A tryptophan on one of the target's helices is the most distinctive residue of this site, which also takes in several loops and a group of leucines. The target is an IS30-family transposase from Eubacteriales, or possibly one domain of it, and the minibinder has 67 residues. All structures and outcomes here are computed predictions, with no affinity measurements behind them.

Target sequence: MFYSSKYAHDEYRSVLVDSRVGINQTPESIQSMNDLLVPLIRDKHQSIGHIYATHAEKLGCSRRTLYSYINDCVFDIRNGDLRRSVRYKKRRKPTKARSKDRSYRQGHNYEDFQDYIKEHPDTNVVGMYCVEGKKGESKAILTFTFRNCNLMLMFLFEYQDQECVLEVFVWLETVLGQEAFKKLFPVILTDGDSEFSARKEMEEFCDGSKSTTVFYCDPYSFWQKGACEKNHEYIRYICPKDSSFTDLNDDKVRLMMNHINNEKRDSFNGHSPYELSLLLLDNKLHKALGLKAIEPDDVMLSPKLIK

Starting binder: DDDDDEIILEIIEKLYDDLIEAIEKLEKAIDNSDDGDDEDVIEQIVKLIIKINNLAYIIKHLIAALQ

Folding the sequences together gives this model.
Amino acid sequence: MFYSSKYAHDEYRSVLVDSRVGINQTPESIQSMNDLLVPLIRDKHQSIGHIYATHAEKLGCSRRTLYSYINDCVFDIRNGDLRRSVRYKKRRKPTKARSKDRSYRQGHNYEDFQDYIKEHPDTNVVGMYCVEGKKGESKAILTFTFRNCNLMLMFLFEYQDQECVLEVFVWLETVLGQEAFKKLFPVILTDGDSEFSARKEMEEFCDGSKSTTVFYCDPYSFWQKGACEKNHEYIRYICPKDSSFTDLNDDKVRLMMNHINNEKRDSFNGHSPYELSLLLLDNKLHKALGLKAIEPDDVMLSPKLIK
Amino acid sequence: DDDDDEIILEIIEKLYDDLIEAIEKLEKAIDNSDDGDDEDVIEQIVKLIIKINNLAYIIKHLIAALQ
Repeated sequence: MFYSSKYAHDEYRSVLVDSRVGINQTPESIQSMNDLLVPLIRDKHQSIGHIYATHAEKLGCSRRTLYSYINDCVFDIRNGDLRRSVRYKKRRKPTKARSKDRSYRQGHNYEDFQDYIKEHPDTNVVGMYCVEGKKGESKAILTFTFRNCNLMLMFLFEYQDQECVLEVFVWLETVLGQEAFKKLFPVILTDGDSEFSARKEMEEFCDGSKSTTVFYCDPYSFWQKGACEKNHEYIRYICPKDSSFTDLNDDKVRLMMNHINNEKRDSFNGHSPYELSLLLLDNKLHKALGLKAIEPDDVMLSPKLIK
Repeated sequence: DDDDDEIILEIIEKLYDDLIEAIEKLEKAIDNSDDGDDEDVIEQIVKLIIKINNLAYIIKHLIAALQ
């Protein structure tokens, strides 16, 4: 425990900065970095990667050096303040009721999906899943994740059933038109939950022509879900596990969607799914859904976003 | 346009470096699995395989966007 005088502590820290960080790190530089990091990490719950994507020059050090400073207590930030991954180790059984009738999946299992992609290697894949709130509540969030850019669409369900899923498909088909819908959703990969069992209806436009092809993951096969598991972590930063969805509405879900999609990603060299989607997807999607840029310092993945 | 292509190439370079690193980590993790049935090592291998597949997939689509 440090009972040392403030002067001795400040002198020790100054010596560490001058000897370990290189020629240009001063106590003033350390204070400037601290003043930047504290509000973004503590108030906005931003990751180091997100902050570094836009503030690398102001930070003036490598990311490795920054973590070393945090470990050495150079800043007011501690390792406990850093955002952590959501753990999925305990998902050994289905989280939802199994469908009794499996005929809708004939020819559309995961092995069939792999065969299809082998024959159509340039096809983009869209993952479709539901995120539930508190047990016993009817509201849920339907998600679509574009595998080529990790962009996630989010739709609020009043009820987690086939009818609500089909209404989202009809809405998307209407606002995008058939041509854009077919380009954006050539293949959908989902799980065998009962709300997704209306396969033929999801695969057809109202005029009966083919809209998409739907495939189903194997039971208990979380590794087949790809980026969808990671995207659900971002939802849980805003809506922690077992939190109620009762107060959610379409405006709040759209706000969540835009903040999540504007999180800068290390895998994209400090770009976001939103930015990458502008390069890879039909921009009719962005207009139709109100997808827009959010200033990096304004991105907030915490419950405060939707209060 | 040319600015979009520069961004795409920048991302491809980053993803390619990440892909090589992930493959190296996978090789090391497989070597370590010879010590038996450590659930954490098996989980690491699965996560690395998923990461490698996702990186390769995105790189392919970025290259297609340049053409």

At the start, the binder's first helix lays D4, I7, I11, K14 and L15 along the target's S267 to L279. On its second helix, I50 meets the tryptophan, W223, while Y57, K60 and H61 hydrogen-bond to target residues 121 to 125, and L62 rests against L280. Mutations always refer to the binder, and each design is built on, and compared with, the best design so far.

The Y57H, I58T form of the binder is predicted to grip the target less tightly. Y57 hydrogen-bonds to the target's N124 and the backbone of T123 and V125, and lies against V125, R147 and N148; I58 touches F268. The variant has no reliable pose. Shorter reach and lost hydrophobic surface are plausible causes, but we cannot separate them.

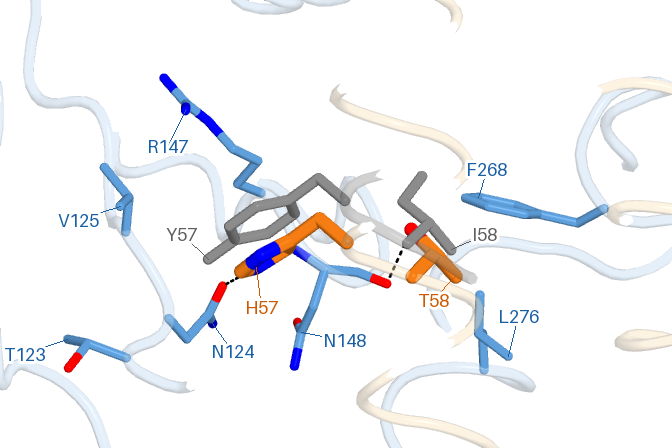
Y57H and I58T near the target's T123, V125, N148 and F268, with old side chains gray, new ones orange and target residues blue. Only one of the repeated predictions is pictured each time, with dashes for its possible hydrogen bonds; the text goes by what most predictions agree on, which may be fewer bonds.

We assess L62K, and the computed verdict is strongly detrimental. The leucine makes a hydrophobic contact with the target's L280, and with lysine the binder cannot be placed with confidence. A charge among the target's leucines is probably costly, since they offer nothing to replace its water.

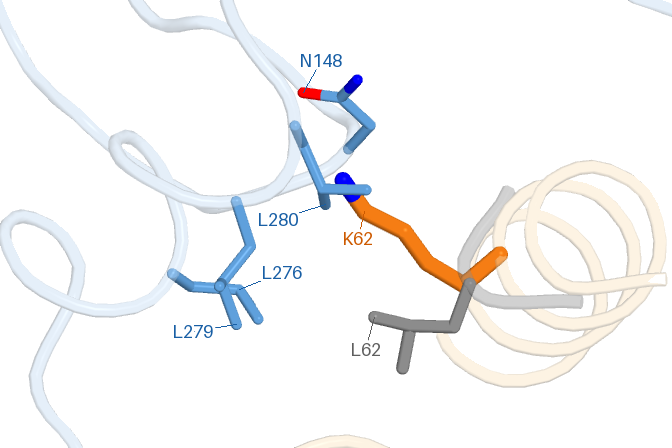
L62K, laid onto the earlier pose, with the target's N148, L276, L279 and L280.

From what the model says, the combination E10I, D18S, N54R likely diminishes binding. The original residues only graze the target: E10 at N269 and H271, D18 at S267, and N54 at A227. No dependable pose emerges, and such light contacts do not explain the loss.

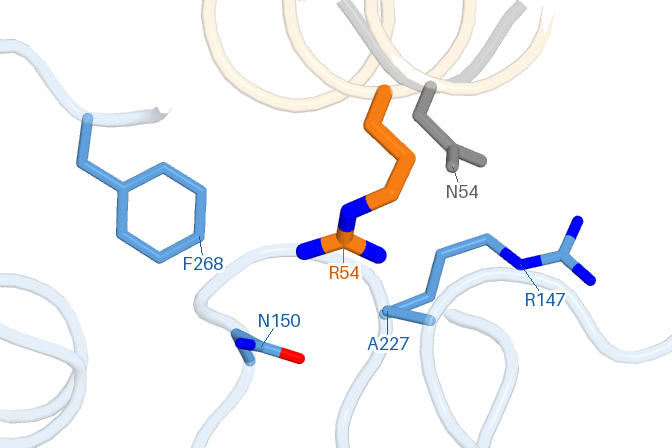
N54R with the target's R147, N150, A227 and F268.

The K60R form is expected to hold the target more tightly. Arginine keeps the lysine's hydrogen bond to the backbone of the target's P121, lies against that proline, and adds a salt bridge with D122. Its broad guanidinium group seems able to serve both residues at once. Elsewhere, the binder's H61 gains a hydrogen bond to N148, I8 meets L279 and V46 meets W223, while Y57 loses N124 and L15 loses S267. We carry K60R forward.

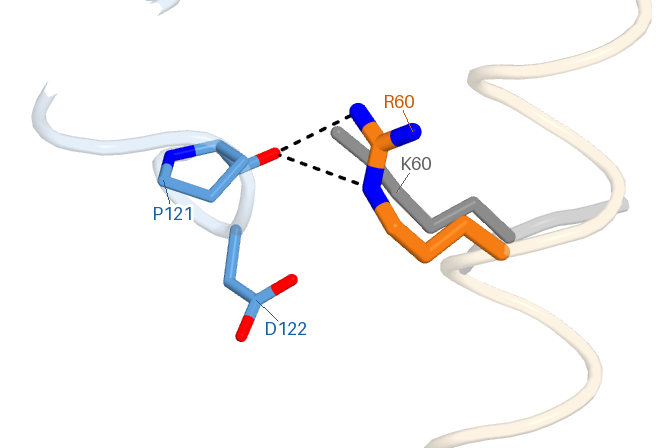
K60R with the target's P121 and D122.

For D4K with I50T, the predicted verdict is beneficial. K4 touches the target's L279, as D4 does. T50 only brushes W223, where isoleucine sits firmly, but the binder's K47 now reaches that ring; I8 loses L279. These contacts give no clear reason for the gain, and neither mutation can claim it alone. Both join K60R in the best design so far.

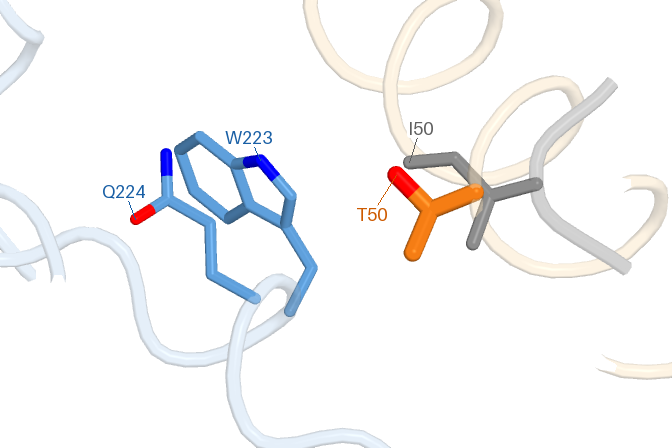
I50T with the target's W223 and Q224.

According to the model, L15F, Y57K and R60P together likely diminish binding greatly. The pose changes, and F15 meets the target's F268 and N269, where L15 only skims S267. K57 and P60 make no lasting contact, so the hydrogen bonds of Y57 and R60 are gone. Proline also lacks the backbone NH that a helix needs, which may add to the damage.

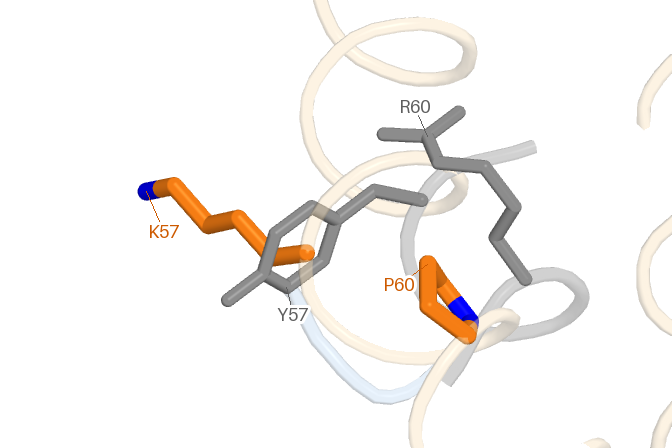
Y57K and R60P, with the old binder laid onto the new pose and no target residue near enough to draw.

The D40E, A65G form is predicted to grip far less tightly. D40 lightly touches the target's R91, and A65 its L279 and L280. Neither replacement keeps a steady contact, and the binder's K47 loses a contact with F222. That seems little for so large a drop; glycine may loosen the helix near L62, though it is not tested alone.

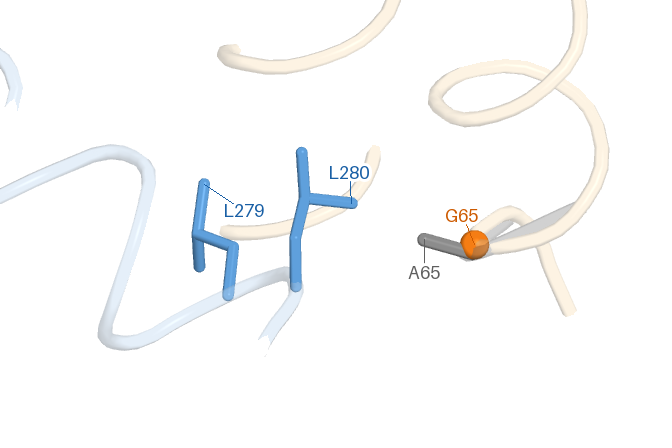
A65G with the target's L279 and L280.

We assess E10T, I11W and D40A together, and the computed verdict is detrimental. I11 fits against the target's F268, H271 and L276, whereas W11 lies against H271, E275 and L279 in a different pose. T10 and A40 give up the faint contacts of their predecessors. Tryptophan may be too bulky for the space that isoleucine fills.

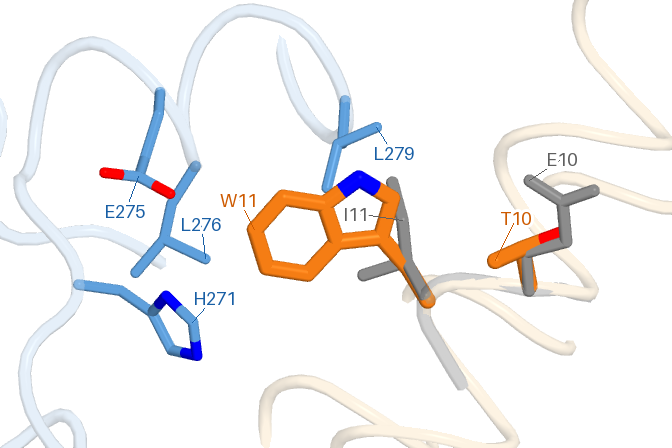
I11W and E10T, with the old binder laid onto the new pose, near the target's H271, E275, L276 and L279.

The model suggests that the set Y57F, I58V, R60I likely weakens binding. F57 still lies against the target's R147 and N148 but, lacking a hydroxyl, loses the backbone bonds to T123 and V125. V58 keeps a contact with N148 and loses F268, while I60 gives up the bond to P121 and only grazes D122. Elsewhere, the binder's H61 gains N124, K47 loses F222 and W223, and N54 loses a hydrogen bond to R147. Nonpolar contact seems a poor substitute for hydrogen bonds along this loop.

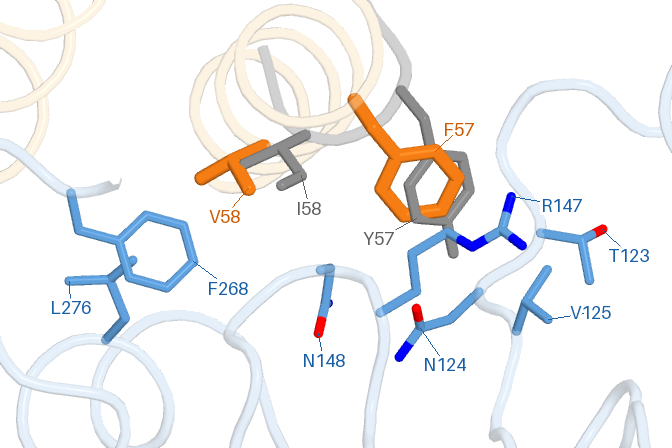
Y57F and I58V with the target's T123, V125, R147, N148 and F268.

The E43N form is expected to grip about as tightly. E43, which touches the target's K89 in the starting design, by now rests on W223, and the shorter asparagine makes no consistent contact. This contact appears to contribute little. We keep E43.

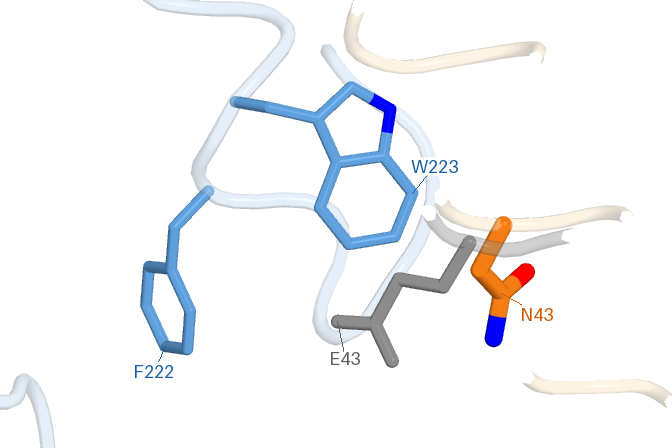
E43N with the target's F222 and W223.

For D18A, R60Q and H61N, the predicted verdict is strongly detrimental. D18 only skims the target's S267, but R60 bonds to the backbone of P121, and H61 to N148 and the backbone of D122. The variant has no trustworthy pose. Glutamine and asparagine can form hydrogen bonds too, so reach and geometry may be what is missing.

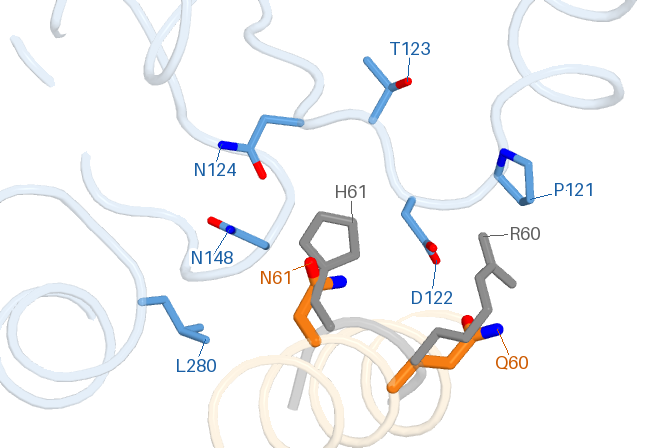
H61N and R60Q with the target's P121, D122, N124 and N148.

From what the model says, H61R likely diminishes binding sharply. Arginine keeps the bond to the backbone of the target's D122, touches D122 and N148, and adds a bond to N124. However, the hydrogen bond to N148 disappears, as does the contact between the binder's I58 and N148. Histidine's compact ring may bridge D122 and N148 in a way that neither arginine nor asparagine matches.

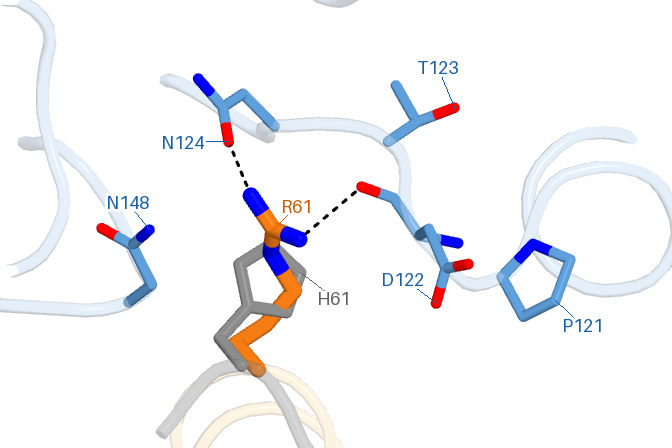
H61R with the target's D122, T123, N124 and N148.

The Q44E, V46H, N53E form is predicted to grip more tightly. H46 takes over valine's contact with the target's W223, while positions 44 and 53 have no steady contact before or after. The binder's K14 gains S267, and K47 loses W223. A flat histidine ring may suit the tryptophan, or the glutamates may act indirectly; the contacts do not decide. We carry all three forward.

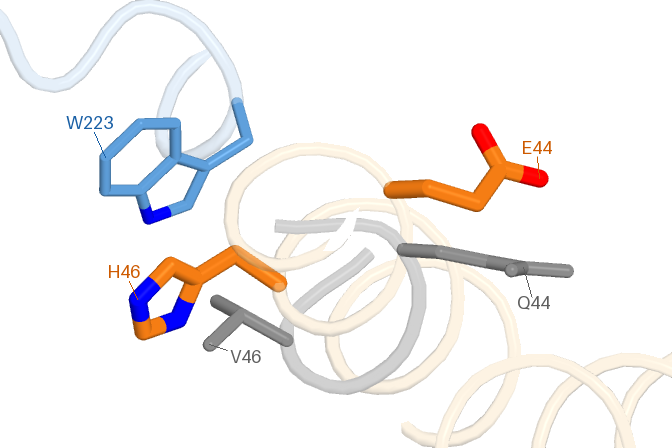
V46H and Q44E with the target's W223.

We assess E10D, and the computed verdict is inconsequential. E10 just brushes the target's N269, whereas D10 lies against it and hydrogen-bonds to both N269 and H271. The binder's L15 also gains F268, and H61 gains a bond to the backbone of D122. New hydrogen bonds may merely replace bonds to water, which could explain the lack of gain. We keep E10.

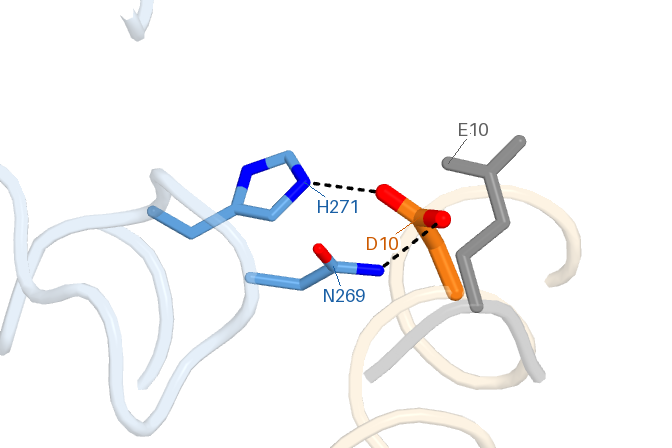
E10D with the target's N269 and H271.

The best design overall carries D4K, Q44E, V46H, I50T, N53E and K60R. It is predicted to bind far better than the start, with a confidently modelled interface.

Final binder: DDDKDEIILEIIEKLYDDLIEAIEKLEKAIDNSDDGDDEDVIEEIHKLITKIENLAYIIRHLIAALQ

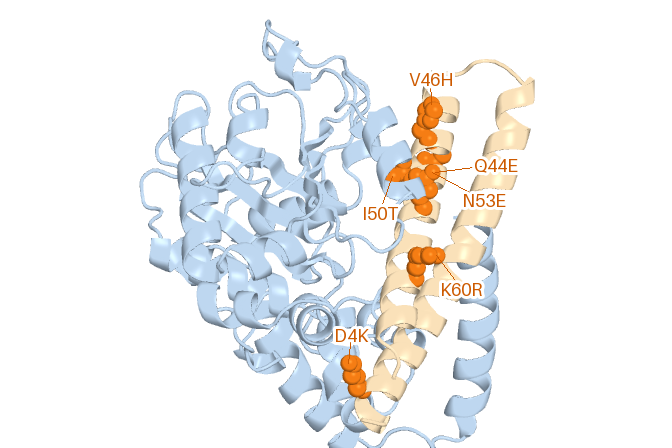
The final complex, with the target pale blue, the binder pale orange and side chains that differ from the start as orange spheres.

What, then, does this target want? The predictions favor precise polar contacts from the binder's second helix: tyrosine at 57 for the backbone of the target's T123 and V125, arginine at 60 for P121 and D122, and histidine at 61 for N148. Beside these they favor moderately sized hydrophobic residues, with L62 against the target's L280, I58 against N148, and I11 against F268, H271 and L276. The evidence is most direct at 60, 61 and 62, where mutations are tested singly.

Around the target's W223 there seems to be more freedom: the best design has H46 and T50, and position 43 tolerates asparagine. The predictions argue against lysine at 62 and arginine at 61 and, from combined mutations only, against replacing Y57, enlarging I11, or putting proline or glycine into the second helix.